# Fitting a minibinder to dihydrofolate reductase

A surface that mixes oily and charged groups poses a chemical problem: a binder must cover the former without stranding the latter. This site on dihydrofolate reductase from Pseudomonadota mixes leucine and phenylalanine with lysine and arginine. All structures and binding effects described here were computational predictions, not measurements.

Target sequence: MAKISLIAAMAKNRTIGVNGGLPWHLKKDLQYFKAQTLGKPMVMGRKTFKSFGERPLPKRPHIVITRDMNYKPEGVTVCHSLNEALQTANSMTNDEIMVIGGGEIYKAALPHCDRIYLTEVDIDIEGDTLFPMFDKTTFKETSRLSEHENGVSFDYVIYEVNKYA

Starting 90-residue binder: MDREELIERAIDEMARFVREEYGIPEEEYEELREAIAEVFRAYLRGEDVEVEMENGVTFDTMDVFGFMAASYRYLGNARLRYIYALLRQL

Structure prediction before any mutation:
């Protein structure tokens, strides 16, 4: 089974989205997202796929989860459950499956997750979508790199499953 | 409105957005707009290109993704939401 990873950026209050899109614009984080996802299958909800224009990014298989049986955009694989999406993604790689959102998909994927790439953005923003709370005794911080762009501070943080029961 | 006209409007809006975000001087705006147009149209074609300005700033398809996704600061503008919605149909 390929490693299942979540990748997200969140505000201090865990906001990850406002009205179906990102509440900030950070070019360094866009490049970080590219670096972590390139060549890897991406699993996402339809709302997330809509947020970047319903057009797949190059060099990364896109797997979109929706209940709409008639949704058939070009260039992506459509699945109708998280389990179907993860099985499909696992057939595409021996390395890493990247779950890229949104909030409902993160929450459903968290029990299956081996790693979380989390950009912790140092702002408080009211939003309608939150990253799920997760148990820091289950997920141990293994890396933290601080960055700054356009007056905004943020950290790239990696959490990994603590296998010690 | 014609598809090509909508694309040109989106390029203009993205270029203005990027200029504000990075403080691009007015004399560099034409080069910026050309770089944005190239990456935007490549994104629409499903191609991955990288464009570097003379000042060393680079753009690629992720910048288009970022523009489309930045709803808090960007899609709060009703005109741009309309253009964004129409471009999703391209």
């Amino acid at each position: 089974m390929a490693k299942i990873s979540l990748i997200a950026a969140m505000a201090k209050n865990r906001t990850i989205g406002v009205n179906g899109g990102l509440p900030w614009h950070l070019k360094k984080d866009l490049q970080y997202f590219k670096a972590q996802t390139l060549g890897k299958p991406m699993v996402m909800g339809r709302k997330t796929f809509k947020s970047f224009g319903e057009r797949p990014l190059p060099k990364r298989p896109h797997i979109v989860i929706t209940r709409d049986m008639n949704y058939k955009p070009e260039g992506v694989t459509v699945c109708h459950s998280l389990n179907e999406a993860l099985q499909t993604a696992n057939s595409m790689t021996n390395d890493e499956i990247m779950v890229i959102g949104g909030g409902e998909i993160y929450k459903a994927a968290l029990p299956h997750c081996d790693r979380i790439y989390l950009t912790e953005v140092d702002i408080d923003i009211e939003g309608d979508t939150l990253f799920p709370m997760f148990d820091k005794t289950t997920f141990k911080e293994t890396s933290r790199l601080s960055e700054h762009e356009n007056g905004v501070s943020f950290d790239y943080v990696i959490y990994e499953v603590n296998k010690y029961a | 409105m014609d598809r090509e006209e909508l694309i040109e409007r989106a390029i203009d809006e993205m270029a203005r957005f990027v200029r504000e975000e990075y403080g691009i001087p007015e004399e560099e705006y034409e080069e910026l707009r050309e770089a944005i147009a190239e990456v935007f149209r490549a994104y629409l074609r499903g191609e991955d290109v990288e464009v570097e300005m003379e000042n060393g700033v680079t753009f690629d398809t992720m910048d288009v993704f970022g523009f489309m996704a930045a709803s808090y600061r960007y899609l709060g503008n009703a005109r741009l939401r309309y253009i964004y919605a129409l471009l999703r149909q391209l």

Each round mutated the best binder so far, called the reference, and was judged against it.

## The polar rim

Round 1 combined D60Y and S71W. Binder D60, on strand 2, hydrogen-bonded to target Q31 and formed a salt bridge with target K34, while S71, in a loop, had no steady contact. With both mutations, predicted affinity fell. The tyrosine merely packed against Q31, and the tryptophan found no partner. Losing the polar bonds may have mattered, although the mutations were not tested separately.

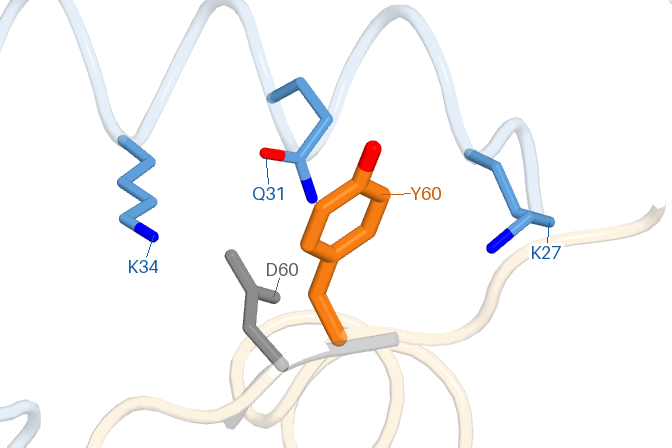
D60Y near target K27, Q31 and K34, with the old side chain gray, the new one orange and target residues blue. Each close-up shows one of several predicted models, with close polar atoms joined by dashes; the description keeps to bonds found in a majority of the models.

Round 2 combined E21Y and T61E. Binder E21, on helix 1, made a backbone hydrogen bond to target N150, and T61, on helix 3, grazed target P58. The substitutions enhanced predicted affinity, and both entered the reference. Y21 packed against target H25, E149 and N150, hydrogen-bonding to E149 and the H25 backbone. E61 lay against P58 and formed a salt bridge with target K34. Either the ring's broader contact or the new charge pair could explain the gain.

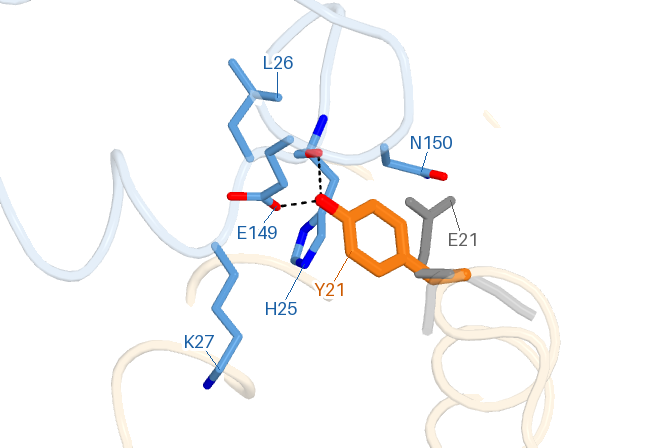
E21Y near target H25, K27, E149 and N150.

## The hydrophobic patch and its borders

Round 3 paired F17L with M62G. Binder F17, on helix 1, rested on target H25, while M62, on helix 3, packed against target F33, K34 and L57. Introducing the pair sharply lowered predicted binding, and no reliable pose emerged. Glycine removes a side chain and loosens helices, making M62G a plausible cause, though F17L may have contributed.

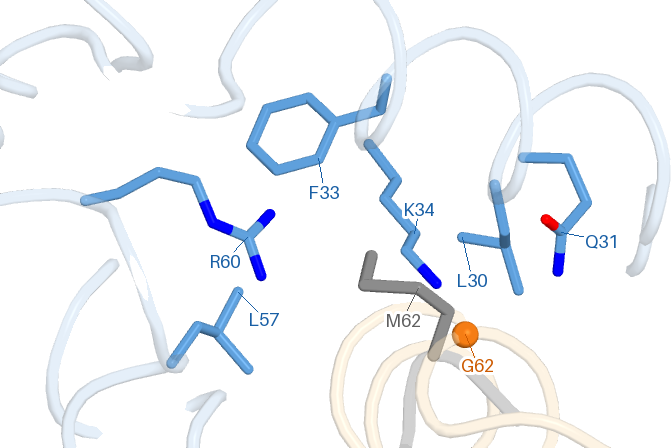
M62G near target F33, K34 and L57.

Round 4 tested D60P, replacing the binder aspartate that bonded to target Q31 and K34. With proline, predicted affinity fell steeply, and the binder could not be placed with confidence. Proline cannot make those side-chain bonds, and its constrained backbone may have distorted the strand.

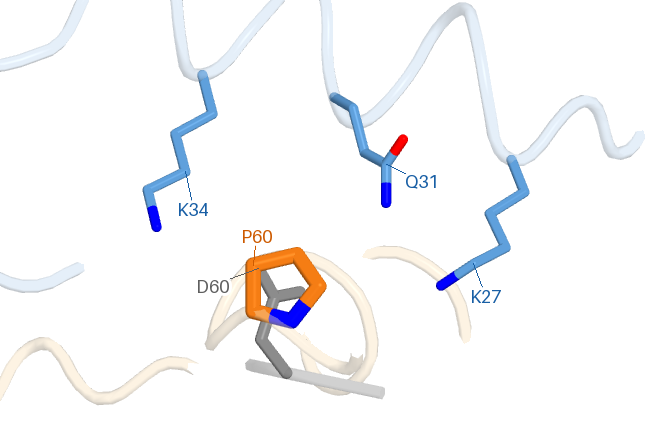
D60P near target K27, Q31 and K34.

Round 5 made F65L on binder helix 3, where phenylalanine packed against target L30, F52 and L57. The substitution was roughly neutral for predicted affinity and was not kept. Leucine lost L30 but still reached F52 and L57, suggesting that a sizeable hydrophobic group could serve without being aromatic.

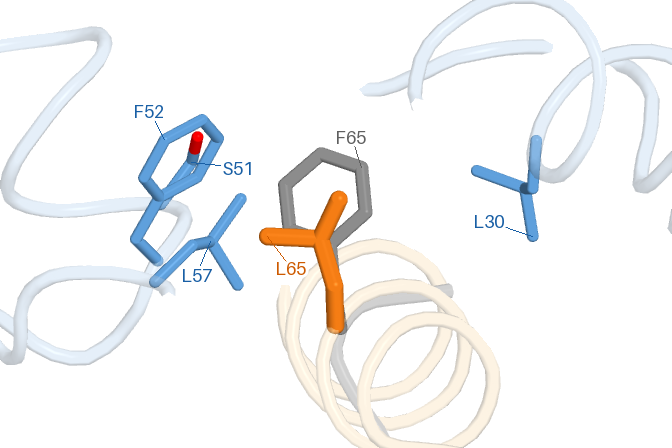
F65L near target L30, F52 and L57.

Round 6 tested M62E alone, at the binder methionine lying against target F33, K34 and L57. Introducing glutamate greatly lowered predicted binding and left no dependable pose. Burying a carboxylate against nonpolar side chains probably cost too much in lost hydration, even with a lysine nearby.

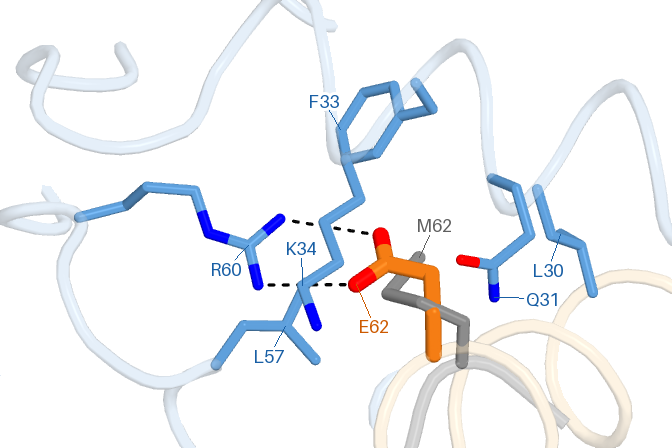
M62E near target F33, K34 and L57.

Round 7 replaced the same methionine, combining M62E with R88F. Binder R88, on helix 4, packed on target G53 and hydrogen-bonded to the backbone of target K50, close to that lysine's like charge. With both mutations, predicted affinity fell far below the reference. E62 packed on target L30 and K34 and formed a salt bridge with target R60, while F88 lay against target G53 and R55. These contacts apparently could not replace methionine's packing on F33 and L57.

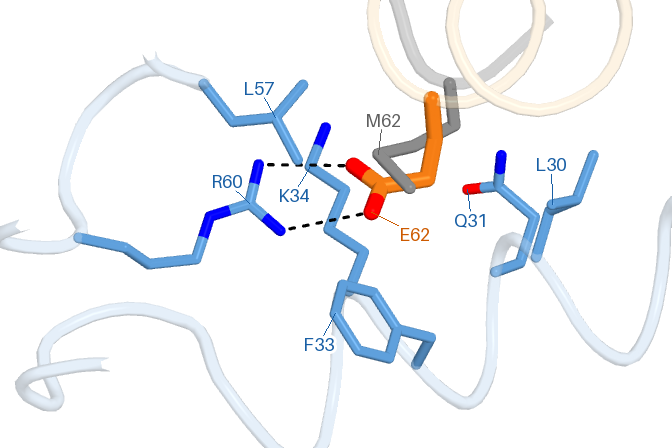
M62E near target L30, K34 and R60.

Round 8 combined R3K and G66R. Binder R3, on helix 1, had no steady contact, and G66, on helix 3, only brushed target H25 and L30. The substitutions reduced predicted affinity. K3 remained unengaged, while R66 packed against H25 and L30. Binder A69 lost its packing and backbone hydrogen bond with target L22, hinting that arginine's bulk displaced the helix, although its effect was not isolated.

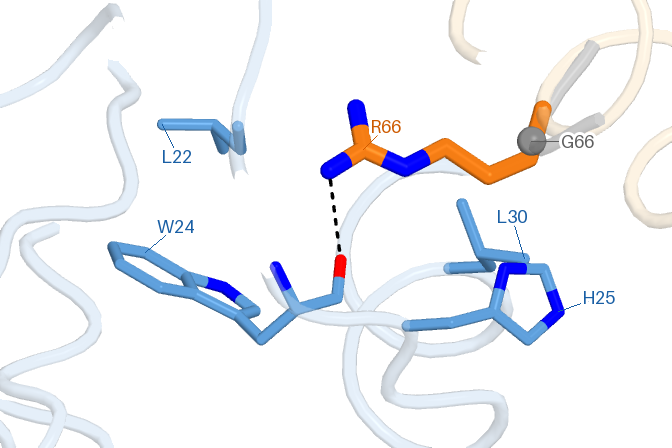
G66R near target L22, H25 and L30.

## Strand 2, helix 3 and the loops

Round 9 tested D60N, again replacing the binder aspartate that engaged target Q31 and K34. Introducing asparagine raised predicted binding, and this design became the reference. N60 kept the Q31 hydrogen bond, which tyrosine had lost and proline could not offer, but gave up the salt bridge. With binder E61 already pairing with K34, a second acid may have been unnecessary. Elsewhere, binder F67 replaced F17 against target H25, and binder M68 gained contact with target G53.

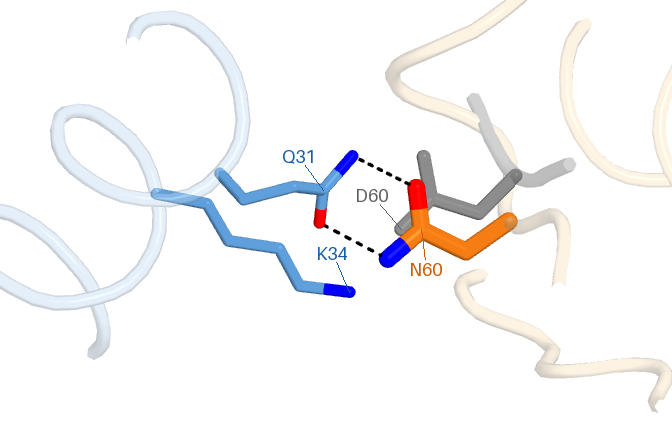
D60N near target Q31 and K34.

Round 10 made N77Y at a binder loop position with no steady target contact. With tyrosine, predicted affinity fell. The new ring also stayed clear of the target. The F67 and M68 contacts gained in round 9 disappeared while others formed, but no direct contact explained the decline.

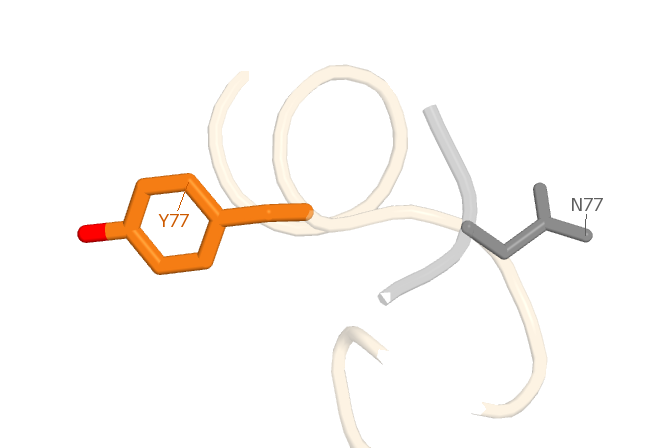
N77Y, with the old binder laid onto the new pose and no target residue close enough to be drawn.

Round 11 paired E47H with M62F. Binder E47, in a loop, skimmed target P58, and M62 now packed against target K34 and L57. The substitutions reduced predicted affinity. H47 remained marginal, whereas F62 kept methionine's partners and added target F33 and R60. A rigid ring may have fitted less comfortably than a flexible chain despite touching more, though E47H could also have been responsible.

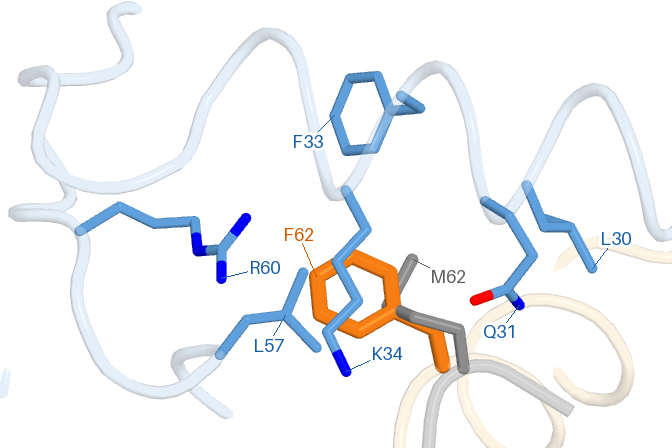
M62F near target F33, K34, L57 and R60.

Round 12 combined G66D and Y74R. Binder G66 lay just within reach of target H25 and L30, and Y74, in a loop, packed against target P23 and I125. Introducing both severely lowered predicted binding. D66 packed against H25 and L30 and hydrogen-bonded to the histidine, while R74 made no lasting contact. Crowding at position 66, as suspected with arginine, or loss of the tyrosine's packing could account for this.

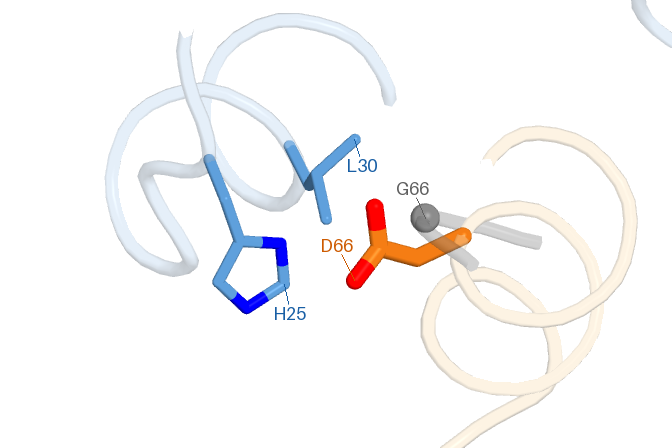
G66D near target H25 and L30.

Round 13 made L75A in the same binder loop, where leucine only grazed target W24. With alanine, predicted affinity fell, and that faint contact vanished. So small a loss hardly explained the result; leucine may have helped to shape the loop.

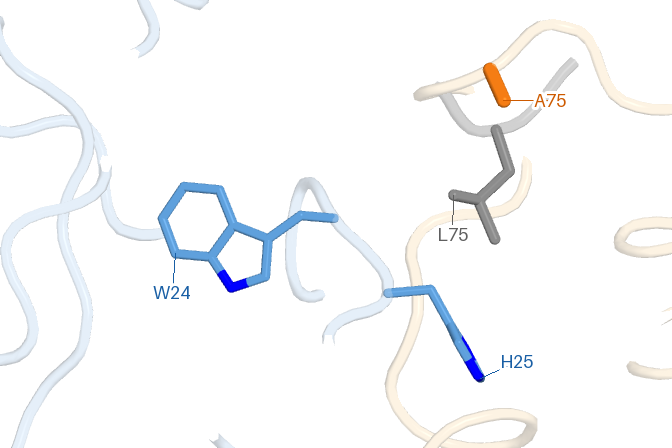
L75A near target W24 and H25.

Round 14 tested E61G, removing the binder glutamate that paired with target K34 and packed on target P58. The substitution greatly reduced predicted affinity. Glycine made no steady contact, and binder D48 also lost its salt bridge with target K59. With position 60 now neutral, K34 had neither acidic partner, and glycine may also have weakened helix 3.

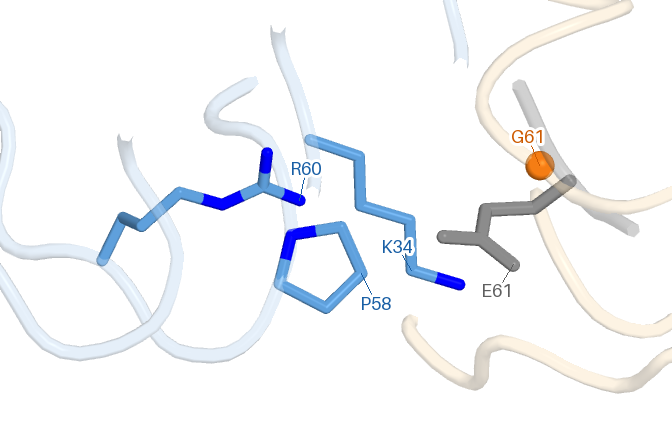
E61G near target K34, P58 and R60.

Round 15 combined F65A and N77Y. Binder F65 packed against target L30, F52 and L57, while N77 had no steady contact. Introducing the pair lowered predicted binding. Y77 stayed unengaged, and A65 scarcely reached target S51, F52 and L57. Alanine probably underfilled a space where leucine had sufficed, but N77Y was unfavorable alone, so the cost of F65A remained uncertain.

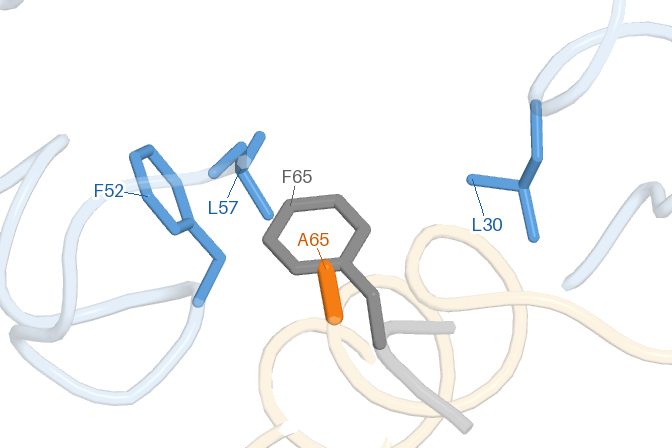
F65A near target L30, F52 and L57.

## What the site asks of a binder

The best design came from round 9 and carried E21Y, T61E and D60N. Its interface was modelled with confidence, and its predicted binding far exceeded that of the starting binder.

Final sequence: MDREELIERAIDEMARFVREYYGIPEEEYEELREAIAEVFRAYLRGEDVEVEMENGVTFNEMDVFGFMAASYRYLGNARLRYIYALLRQL

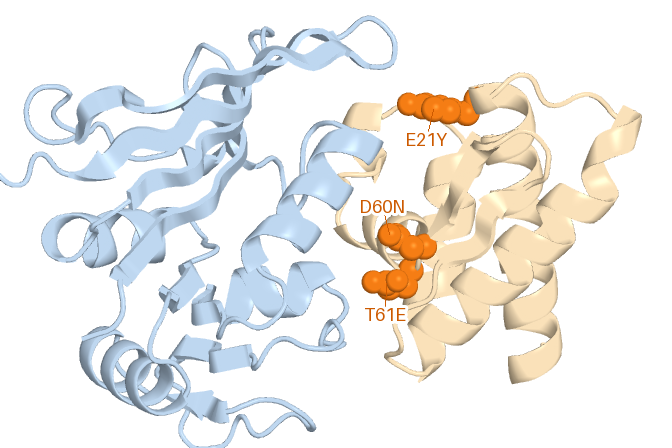
The final complex, with the target pale blue, the binder pale orange and the side chains changed by E21Y, D60N and T61E as orange spheres.

The predictions favored nonpolar packing from binder helix 3: methionine at 62 against target L57 and K34, and phenylalanine or leucine at 65 against target F52 and L57. Beside this patch, they favored a neutral hydrogen-bonding residue at binder position 60 for target Q31 and an acid at 61 for target K34. Binder Y21 against target E149 and N150 and binder Y74 against target P23 and I125 extended the interface, although neither was tested alone.

The predictions argued against binder designs with an acid at 62, proline at 60 or glycine at 61. Less certainly, because the mutations came in pairs, they disfavored glycine or an aromatic ring at 62 and large or charged replacements for G66. They also favored retaining binder L75 and N77, even though these residues had little or no contact with the target.